# Nanobody mutations against a DUF433 domain-containing protein

The target was a DUF433 domain-containing protein from Verrucomicrobiae.

Target sequence: MPAQTMPHIWRDASGEAWIDETPYKVVHLAAEHLAHGWSAETLHENHPDLTLAQIYAALAWFYDHAEEIESQIQTQQQKADELLKKMGSHAVQQRLSRLKAGQVS

Starting nanobody, numbered sequentially along the chain: QVQLAETGGGLVQPGGARTLSCAASESILSIAYMGWYRQAPGKPRELVAEIKLRGSTTYGDSLKGRFTISRDNAANTVNLQMNNLAPEDTALYYCNAIAPEGLFVGYYWGQGTQVTVSS

This is the structural model for those sequences.
Amino acid sequence: MPAQTMPHIWRDASGEAWIDETPYKVVHLAAEHLAHGWSAETLHENHPDLTLAQIYAALAWFYDHAEEIESQIQTQQQKADELLKKMGSHAVQQRLSRLKAGQVS
Amino acid sequence: QVQLAETGGGLVQPGGARTLSCAASESILSIAYMGWYRQAPGKPRELVAEIKLRGSTTYGDSLKGRFTISRDNAANTVNLQMNNLAPEDTALYYCNAIAPEGLFVGYYWGQGTQVTVSS
């Protein structure tokens, strides 16, 4: 069975798709794209450490594998919701700020 | 959530060598960046070395090729080989990791291990 290849995108041993050697997976950009309706240019403005080539490759991969990636997004959203139910309001606020930022200095 | 534990610090004579090791609570194959920073008293924390998931490395400018970072997948550790140590290398050495956490990116630090090069 031929392996799928695409510039900038690769699968790790567990099958998750990464963007080059960046800390981002395709699922990260896909989630922002779907949640906010962000274009590639808007994704780039919010992730200036990525190139437009990397962003377009991630979106193309997403649309070629949409069922898989949307399932991953749903799973991660369910995990985040369960965490919120188990934390106090102050701890929840601090945790959400870190998670929603997407990067830490 | 990634937890990091450093080992290998201690007292070293000038010109000596030492290997620092950083064990991770998660598979290092799921961590995008792992590396070492150091902080000497009264100085800012500085990059020593970093290794990315697919193996590319970056070193701090002042190390003059004396340090080597590597990954040991079997031990699930990232190691820093330090050679020709000098008093200016005296610092608290921290392991660091940058990894996905859900739909976000998490940054993780160890407690640090002290390396002291006698003057």

Every structure and every effect on binding described here was computed, not measured.

## CDR3 and the loops beside target W18

Design 1 changed F to S at position 104 of the binder, in CDR3, where the phenylalanine had rested against target L99 and K100. Predicted binding was essentially unchanged, and the starting nanobody remained the parent sequence. The serine only grazed target H28, and binder E101 lost its salt bridge to target R95, suggesting that these contacts near the target's C-terminus contributed little.

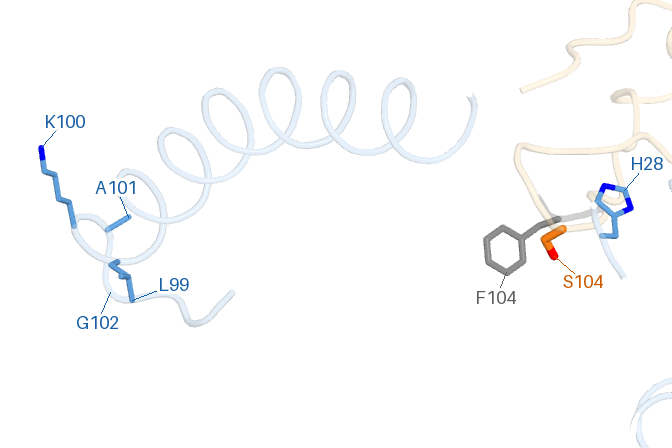
F to S at position 104 near target H28, L99 and K100, with the old side chain gray, the new one orange and target residues blue. These views use one predicted model apiece and draw its polar contacts as dashes; the text counts only contacts that most of the models share.

Design 2 combined L to D at position 29, L to V at position 53 and F to S at position 104. Binder L29 had no stable target contact, L53 lay against target W10 and W18, and F104 against target L99 and K100. Predicted binding was much stronger, and this became the parent sequence. V53 kept both tryptophan contacts and added target E21, while D29 and S104 only brushed the target. The backbone hydrogen bond to target H28 passed from binder G102 to L103, and binder P100 lost contact with that histidine. The shorter valine may have let CDR2 settle closer, although this design alone could not apportion credit.

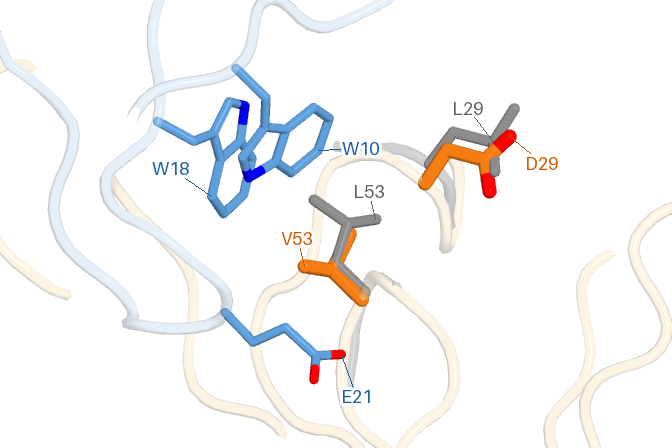
L to V at position 53 and L to D at position 29, with target W10, W18 and E21.

## CDR3 between target P23 and H28

Design 3 changed P to Y at position 100, where the proline sat against target W18, P23 and K25. The mutation was expected to reduce affinity sharply. No reliable binding pose emerged. Proline restricts the backbone and offers a compact nonpolar surface, and a bulky tyrosine probably disturbed loop shape or fit.

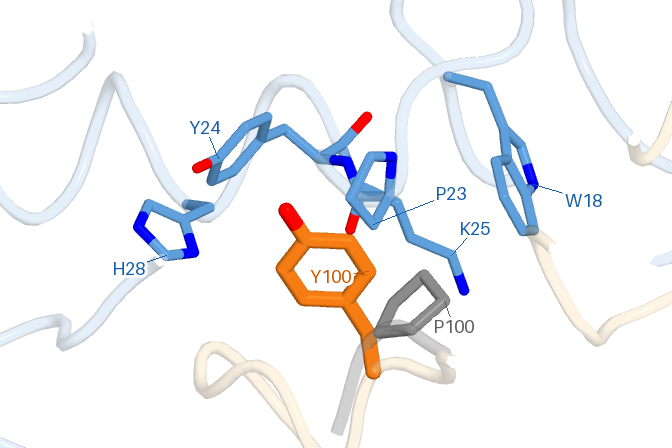
P to Y at position 100, overlaid on the parent's pose beside target W18, P23 and K25.

Design 4 paired I to V at position 31 with L to Q at position 103. Binder I31 had skimmed target W18, whereas L103 nestled against target V27, A31 and Q76 and made a backbone hydrogen bond to H28. Predicted binding was far weaker, and the complex could not be modelled with confidence. Placing a polar amide on a largely nonpolar helical patch seemed the likelier cause, though neither mutation was tested alone.

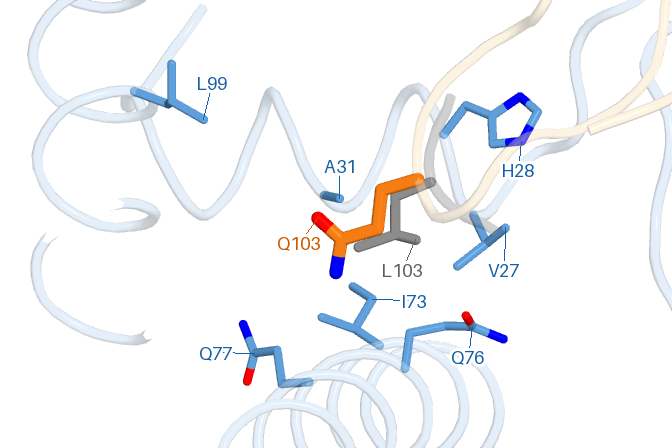
L to Q at position 103, with target V27, H28, A31 and Q76.

Design 5 introduced G to K at position 55, S to I at position 104 and V to H at position 105. Binder G55 had formed a backbone hydrogen bond to target E21, S104 lightly touched target H28, and V105 lay on target P23 and Y24. Together the mutations were expected to hurt badly. The nanobody's placement became uncertain, perhaps because CDR2 lost a flexible glycine or because histidine suited the valine's nonpolar contacts poorly.

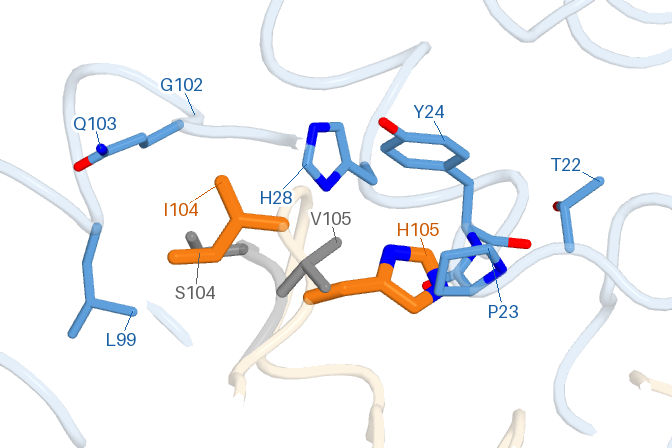
V to H at position 105 and S to I at position 104, overlaid on the parent's pose near target P23, Y24 and H28.

Design 6 changed S to F at position 104, restoring the original residue where serine made only glancing contact with target H28. Predicted binding was weaker. Binder F104 gained a backbone hydrogen bond to H28 while binder L103 lost its own. Since the opposite exchange had been neutral in design 1, the preference for serine apparently depended on the surrounding sequence and how it seated the loop.

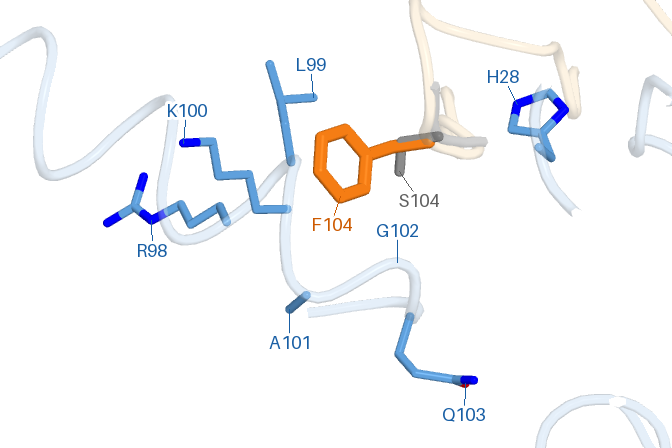
S to F at position 104, with target H28, L99 and K100.

## The target's E21 loop and helical patch

Design 7 combined S to Y at position 30, R to Y at position 54 and S to T at position 56. Binder S30 had scarcely reached target W18. R54 lay against target W10 and E21, and both R54 and S56 hydrogen-bonded to that glutamate. The combination was expected to reduce affinity greatly, and it yielded no dependable pose. Disruption of the CDR2 hydrogen bonds was plausible, but no single mutation could be blamed.

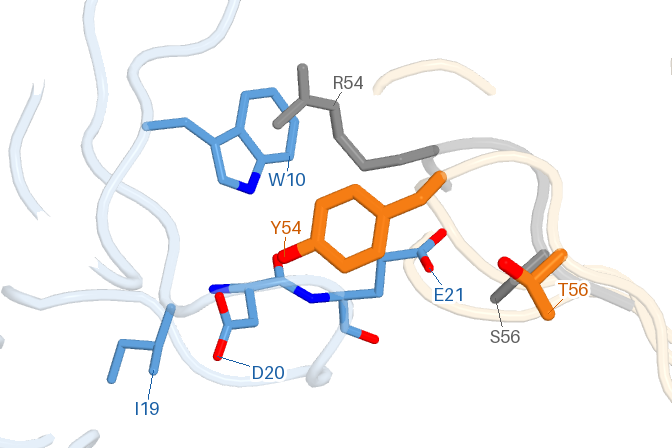
R to Y at position 54 and S to T at position 56, superimposed on the parent's pose near target W10 and E21.

Design 8 changed only L to S at position 103, the leucine that covered target V27, A31 and Q76. Predicted binding was much weaker, with no well-defined complex. Serine could in principle still make the backbone hydrogen bond to target H28, so the result pointed to a need for the large hydrophobic side chain, consistent with design 4.

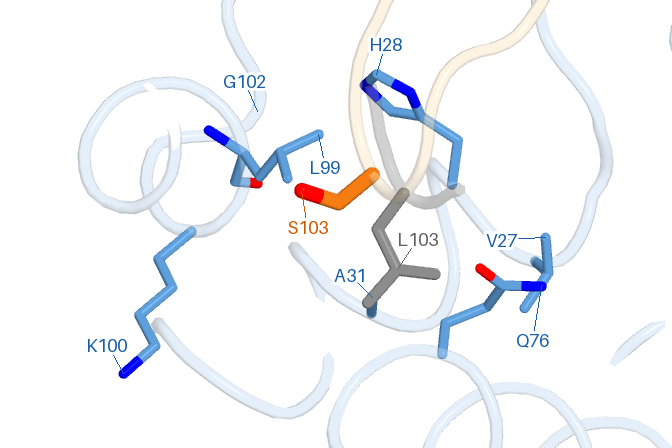
L to S at position 103, overlaid on the parent's pose beside target V27, A31 and Q76.

Design 9 changed V to L at position 53, restoring the starting residue where valine touched target W10, W18 and E21. This was expected to hurt severely. Leucine still met both tryptophans but no longer reached E21. The reversal isolated one mutation from design 2 and suggested that the compact, branched valine fitted CDR2 more closely to this surface.

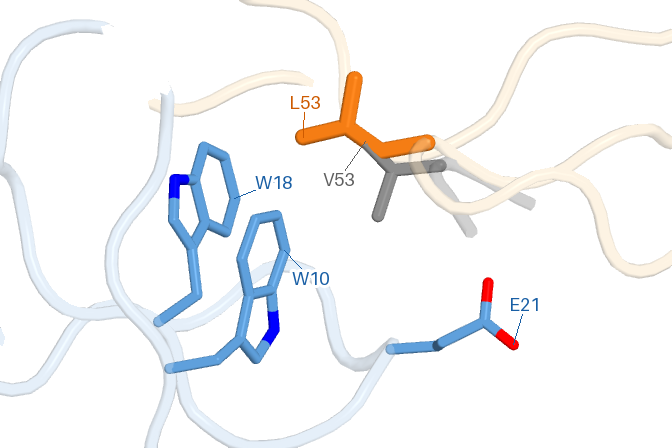
V to L at position 53, with target W10, W18 and E21.

Design 10 changed S to W at position 56, where serine hydrogen-bonded to target E21 through both backbone and side chain. Predicted binding was far weaker. The tryptophan merely leaned on E21, binder R54 and G55 lost their backbone hydrogen bonds to it, and binder V53 lost contact with target W18. R54 gained a salt bridge to E21, and binder Y33 a hydrogen bond to its backbone, but these apparently could not replace the original network.

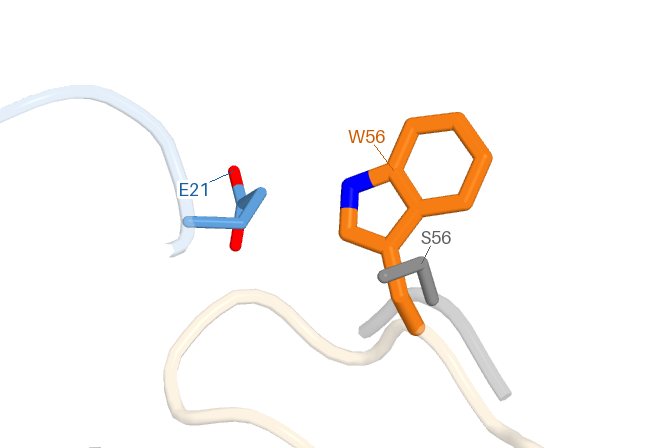
S to W at position 56, with target E21.

## Around target W18 and P23, and the interface rim

Design 11 changed P to I at position 100, again replacing the proline that met target W18, P23 and K25. A large reduction in affinity was expected, and the pose was unreliable. With isoleucine faring poorly as tyrosine had, hydrophobicity alone seemed insufficient. The ring's shape or its restraint on the backbone probably mattered.

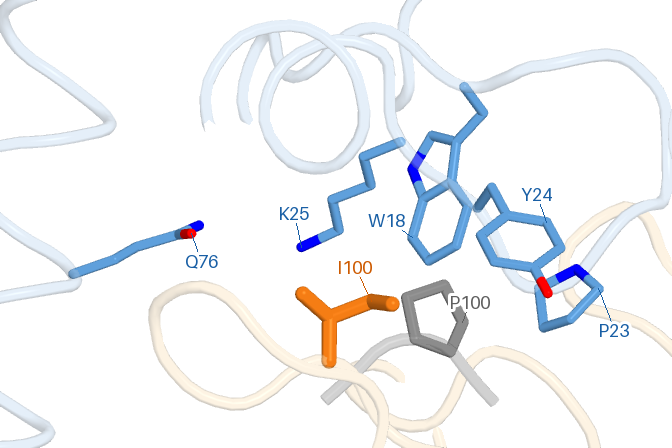
P to I at position 100, with target W18, P23 and K25.

Design 12 changed Y to K at position 107, whose tyrosine rested on the target's terminal residue, S105. Predicted binding stayed about the same, and the parent sequence was retained. Lysine made no lasting target contact, which suggested that this peripheral interaction was dispensable.

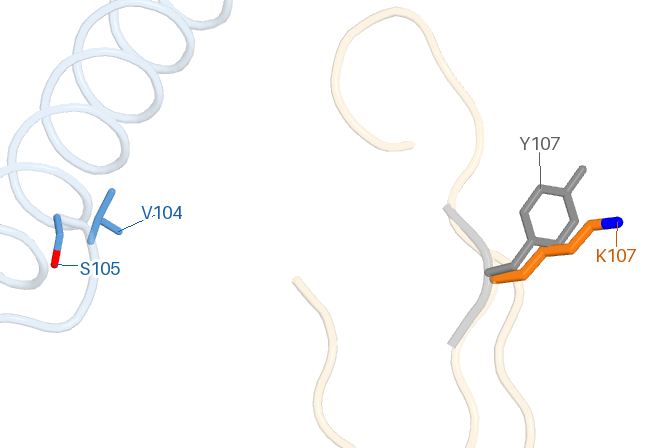
Y to K at position 107, with target V104 and S105.

Design 13 changed A to S at position 32 in CDR1, where alanine was tucked against target W18 and P23. The mutation was expected to reduce affinity substantially. Serine retained the P23 contact but lost W18. Its hydroxyl was probably a poor match for two largely nonpolar rings, since burying a polar group without a partner costs energy.

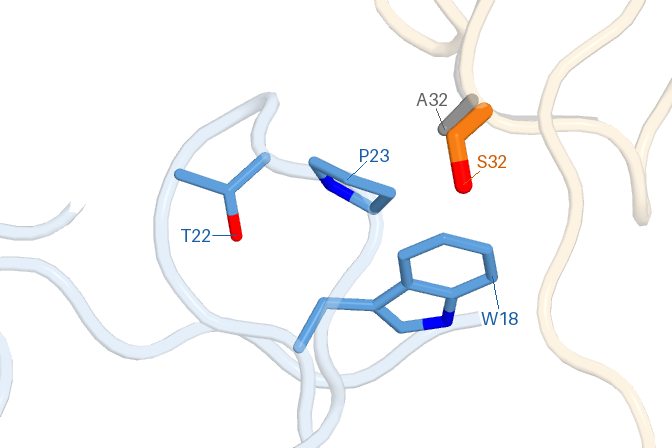
A to S at position 32, with target W18, T22 and P23.

Design 14 paired K to Y at position 52 with R to L at position 54. Both original residues had touched target E21, and R54 also made a backbone hydrogen bond to it and lay against target W10. Predicted binding was much weaker, and no trustworthy pose was found. Removing two positive charges beside the glutamate may have been responsible, although the mutations also altered shape and were not separated.

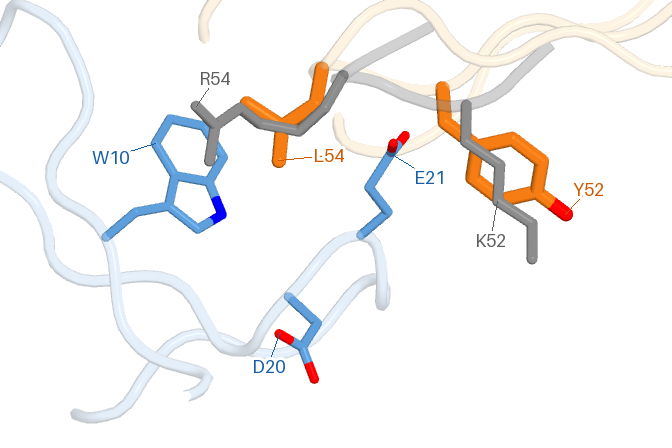
R to L at position 54 and K to Y at position 52, with target W10, D20 and E21.

Design 15 changed A to I at position 32, replacing the methyl group that contacted target W18 and P23. It was expected to hurt greatly, and the binding arrangement was left uncertain. Isoleucine was probably too large. Together with design 13, this suggested a space that required a side chain both small and nonpolar.

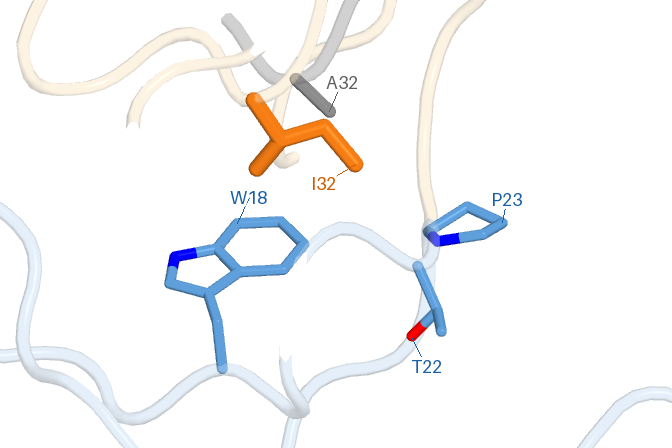
A to I at position 32, with target W18, T22 and P23.

## Beside target E21 and P23

Design 16 combined I to F at position 98, E to Q at position 101 and Y to I at position 107. Binder I98 had touched target P23, E101 had no consistent partner, and Y107 met target S105. Predicted binding was far weaker, without a convincing pose. Given that position 107 had tolerated lysine, crowding by the phenylalanine was a reasonable but unproven explanation.

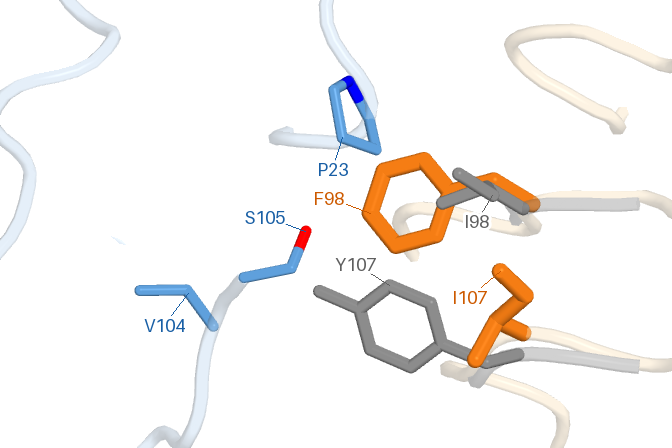
Y to I at position 107 and I to F at position 98, overlaid on the parent's pose near target P23, V104 and S105.

Design 17 changed K to R at position 52 and T to V at position 58. The lysine had lain against target E21, while the threonine had no persistent target contact. The pair was expected to enhance affinity, and both mutations entered the parent sequence. R52 still touched E21 and V58 remained without a stable partner, so the contacts did not explain the gain or show which mutation supplied it.

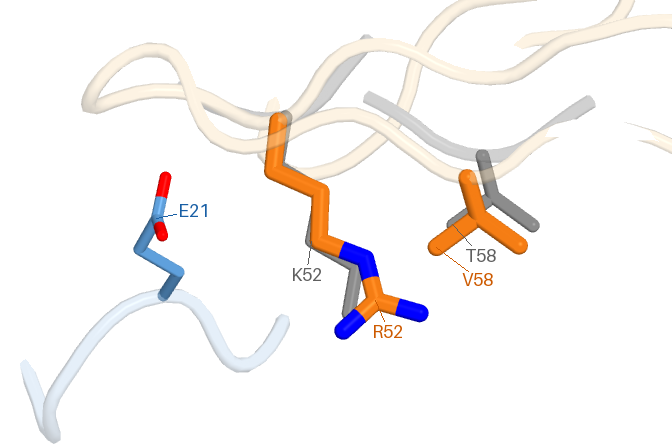
K to R at position 52 and T to V at position 58, with target E21.

Design 18 changed I to V at position 98, where isoleucine sat against target P23. Predicted binding was stronger, and the mutation was carried forward. Valine kept the same contact with one carbon fewer. It may have eased a tight fit, an interpretation compatible with the poor result of the phenylalanine-containing design 16.

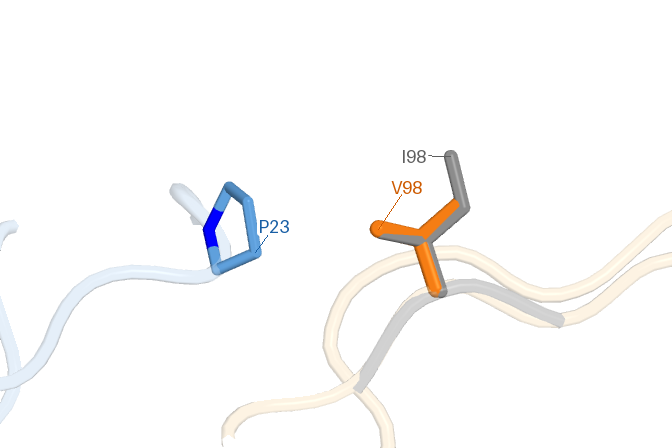
I to V at position 98, with target P23.

Design 19 introduced V to D at position 98, P to L at position 100 and L to S at position 103. Binder V98 had contacted target P23, P100 met target W18, P23 and K25, and L103 covered target V27, A31 and Q76. The set was expected to reduce affinity sharply, and no reliable complex emerged. Serine at position 103 had already been damaging alone, and losing the proline or placing a charge against P23 may have added to the cost.

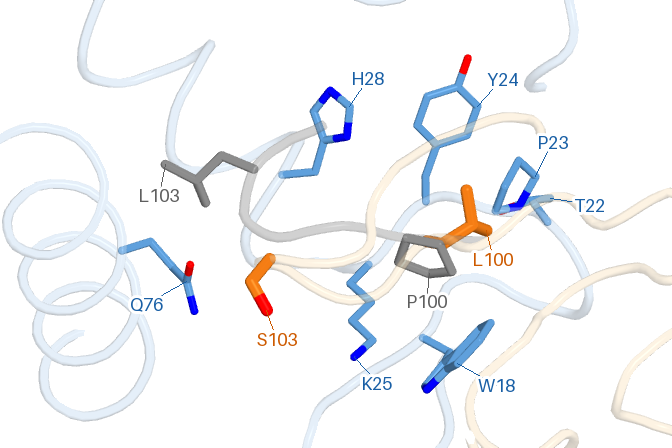
L to S at position 103 and P to L at position 100, superimposed on the parent's pose near target W18, P23, K25 and Q76.

## The whole interface

Design 18 was the best overall, with a confidently modelled interface and much stronger predicted binding than the starting nanobody. It carried the new residues D29, R52, V53, V58, V98 and S104.

Final sequence: QVQLAETGGGLVQPGGARTLSCAASESIDSIAYMGWYRQAPGKPRELVAEIRVRGSTVYGDSLKGRFTISRDNAANTVNLQMNNLAPEDTALYYCNAVAPEGLSVGYYWGQGTQVTVSS

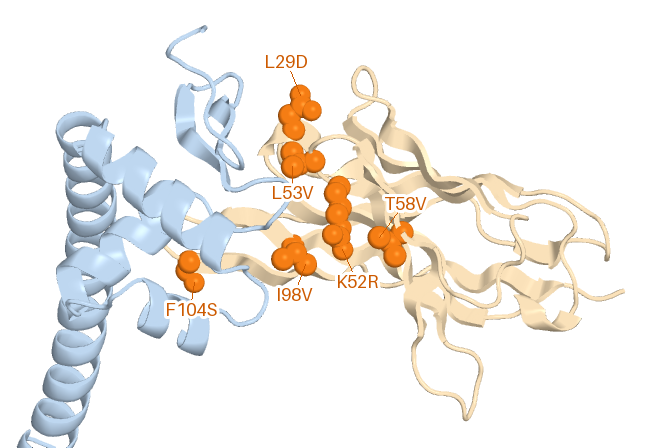
The final complex, with the target pale blue, the binder pale orange and side chains that differ from the start as orange spheres.

The predictions favored a CDR2 fitted closely around target E21, with backbone hydrogen bonds from binder R54, G55 and S56 and another from the serine hydroxyl. Valine was preferred to leucine at position 53, beside target W10 and W18. Positive side chains at positions 52 and 54 appeared suitable, though that evidence came only from combined mutations.

Around target W18 and P23, the predictions favored compact nonpolar binder residues: alanine at 32, valine at 98 and proline at 100. Binder Y33 and V105 also contacted this region but were never tested individually. The helical patch at target V27, A31 and Q76 was best served by hydrophobic leucine at binder position 103. Serine was preferred at 104 once D29 and V53 were present, while contacts near the target's C-terminus seemed to offer little.

The predictions argued against extra bulk at binder positions 32, 53, 56 and probably 98, against polar side chains at 32 and 103, and against replacing the proline at 100.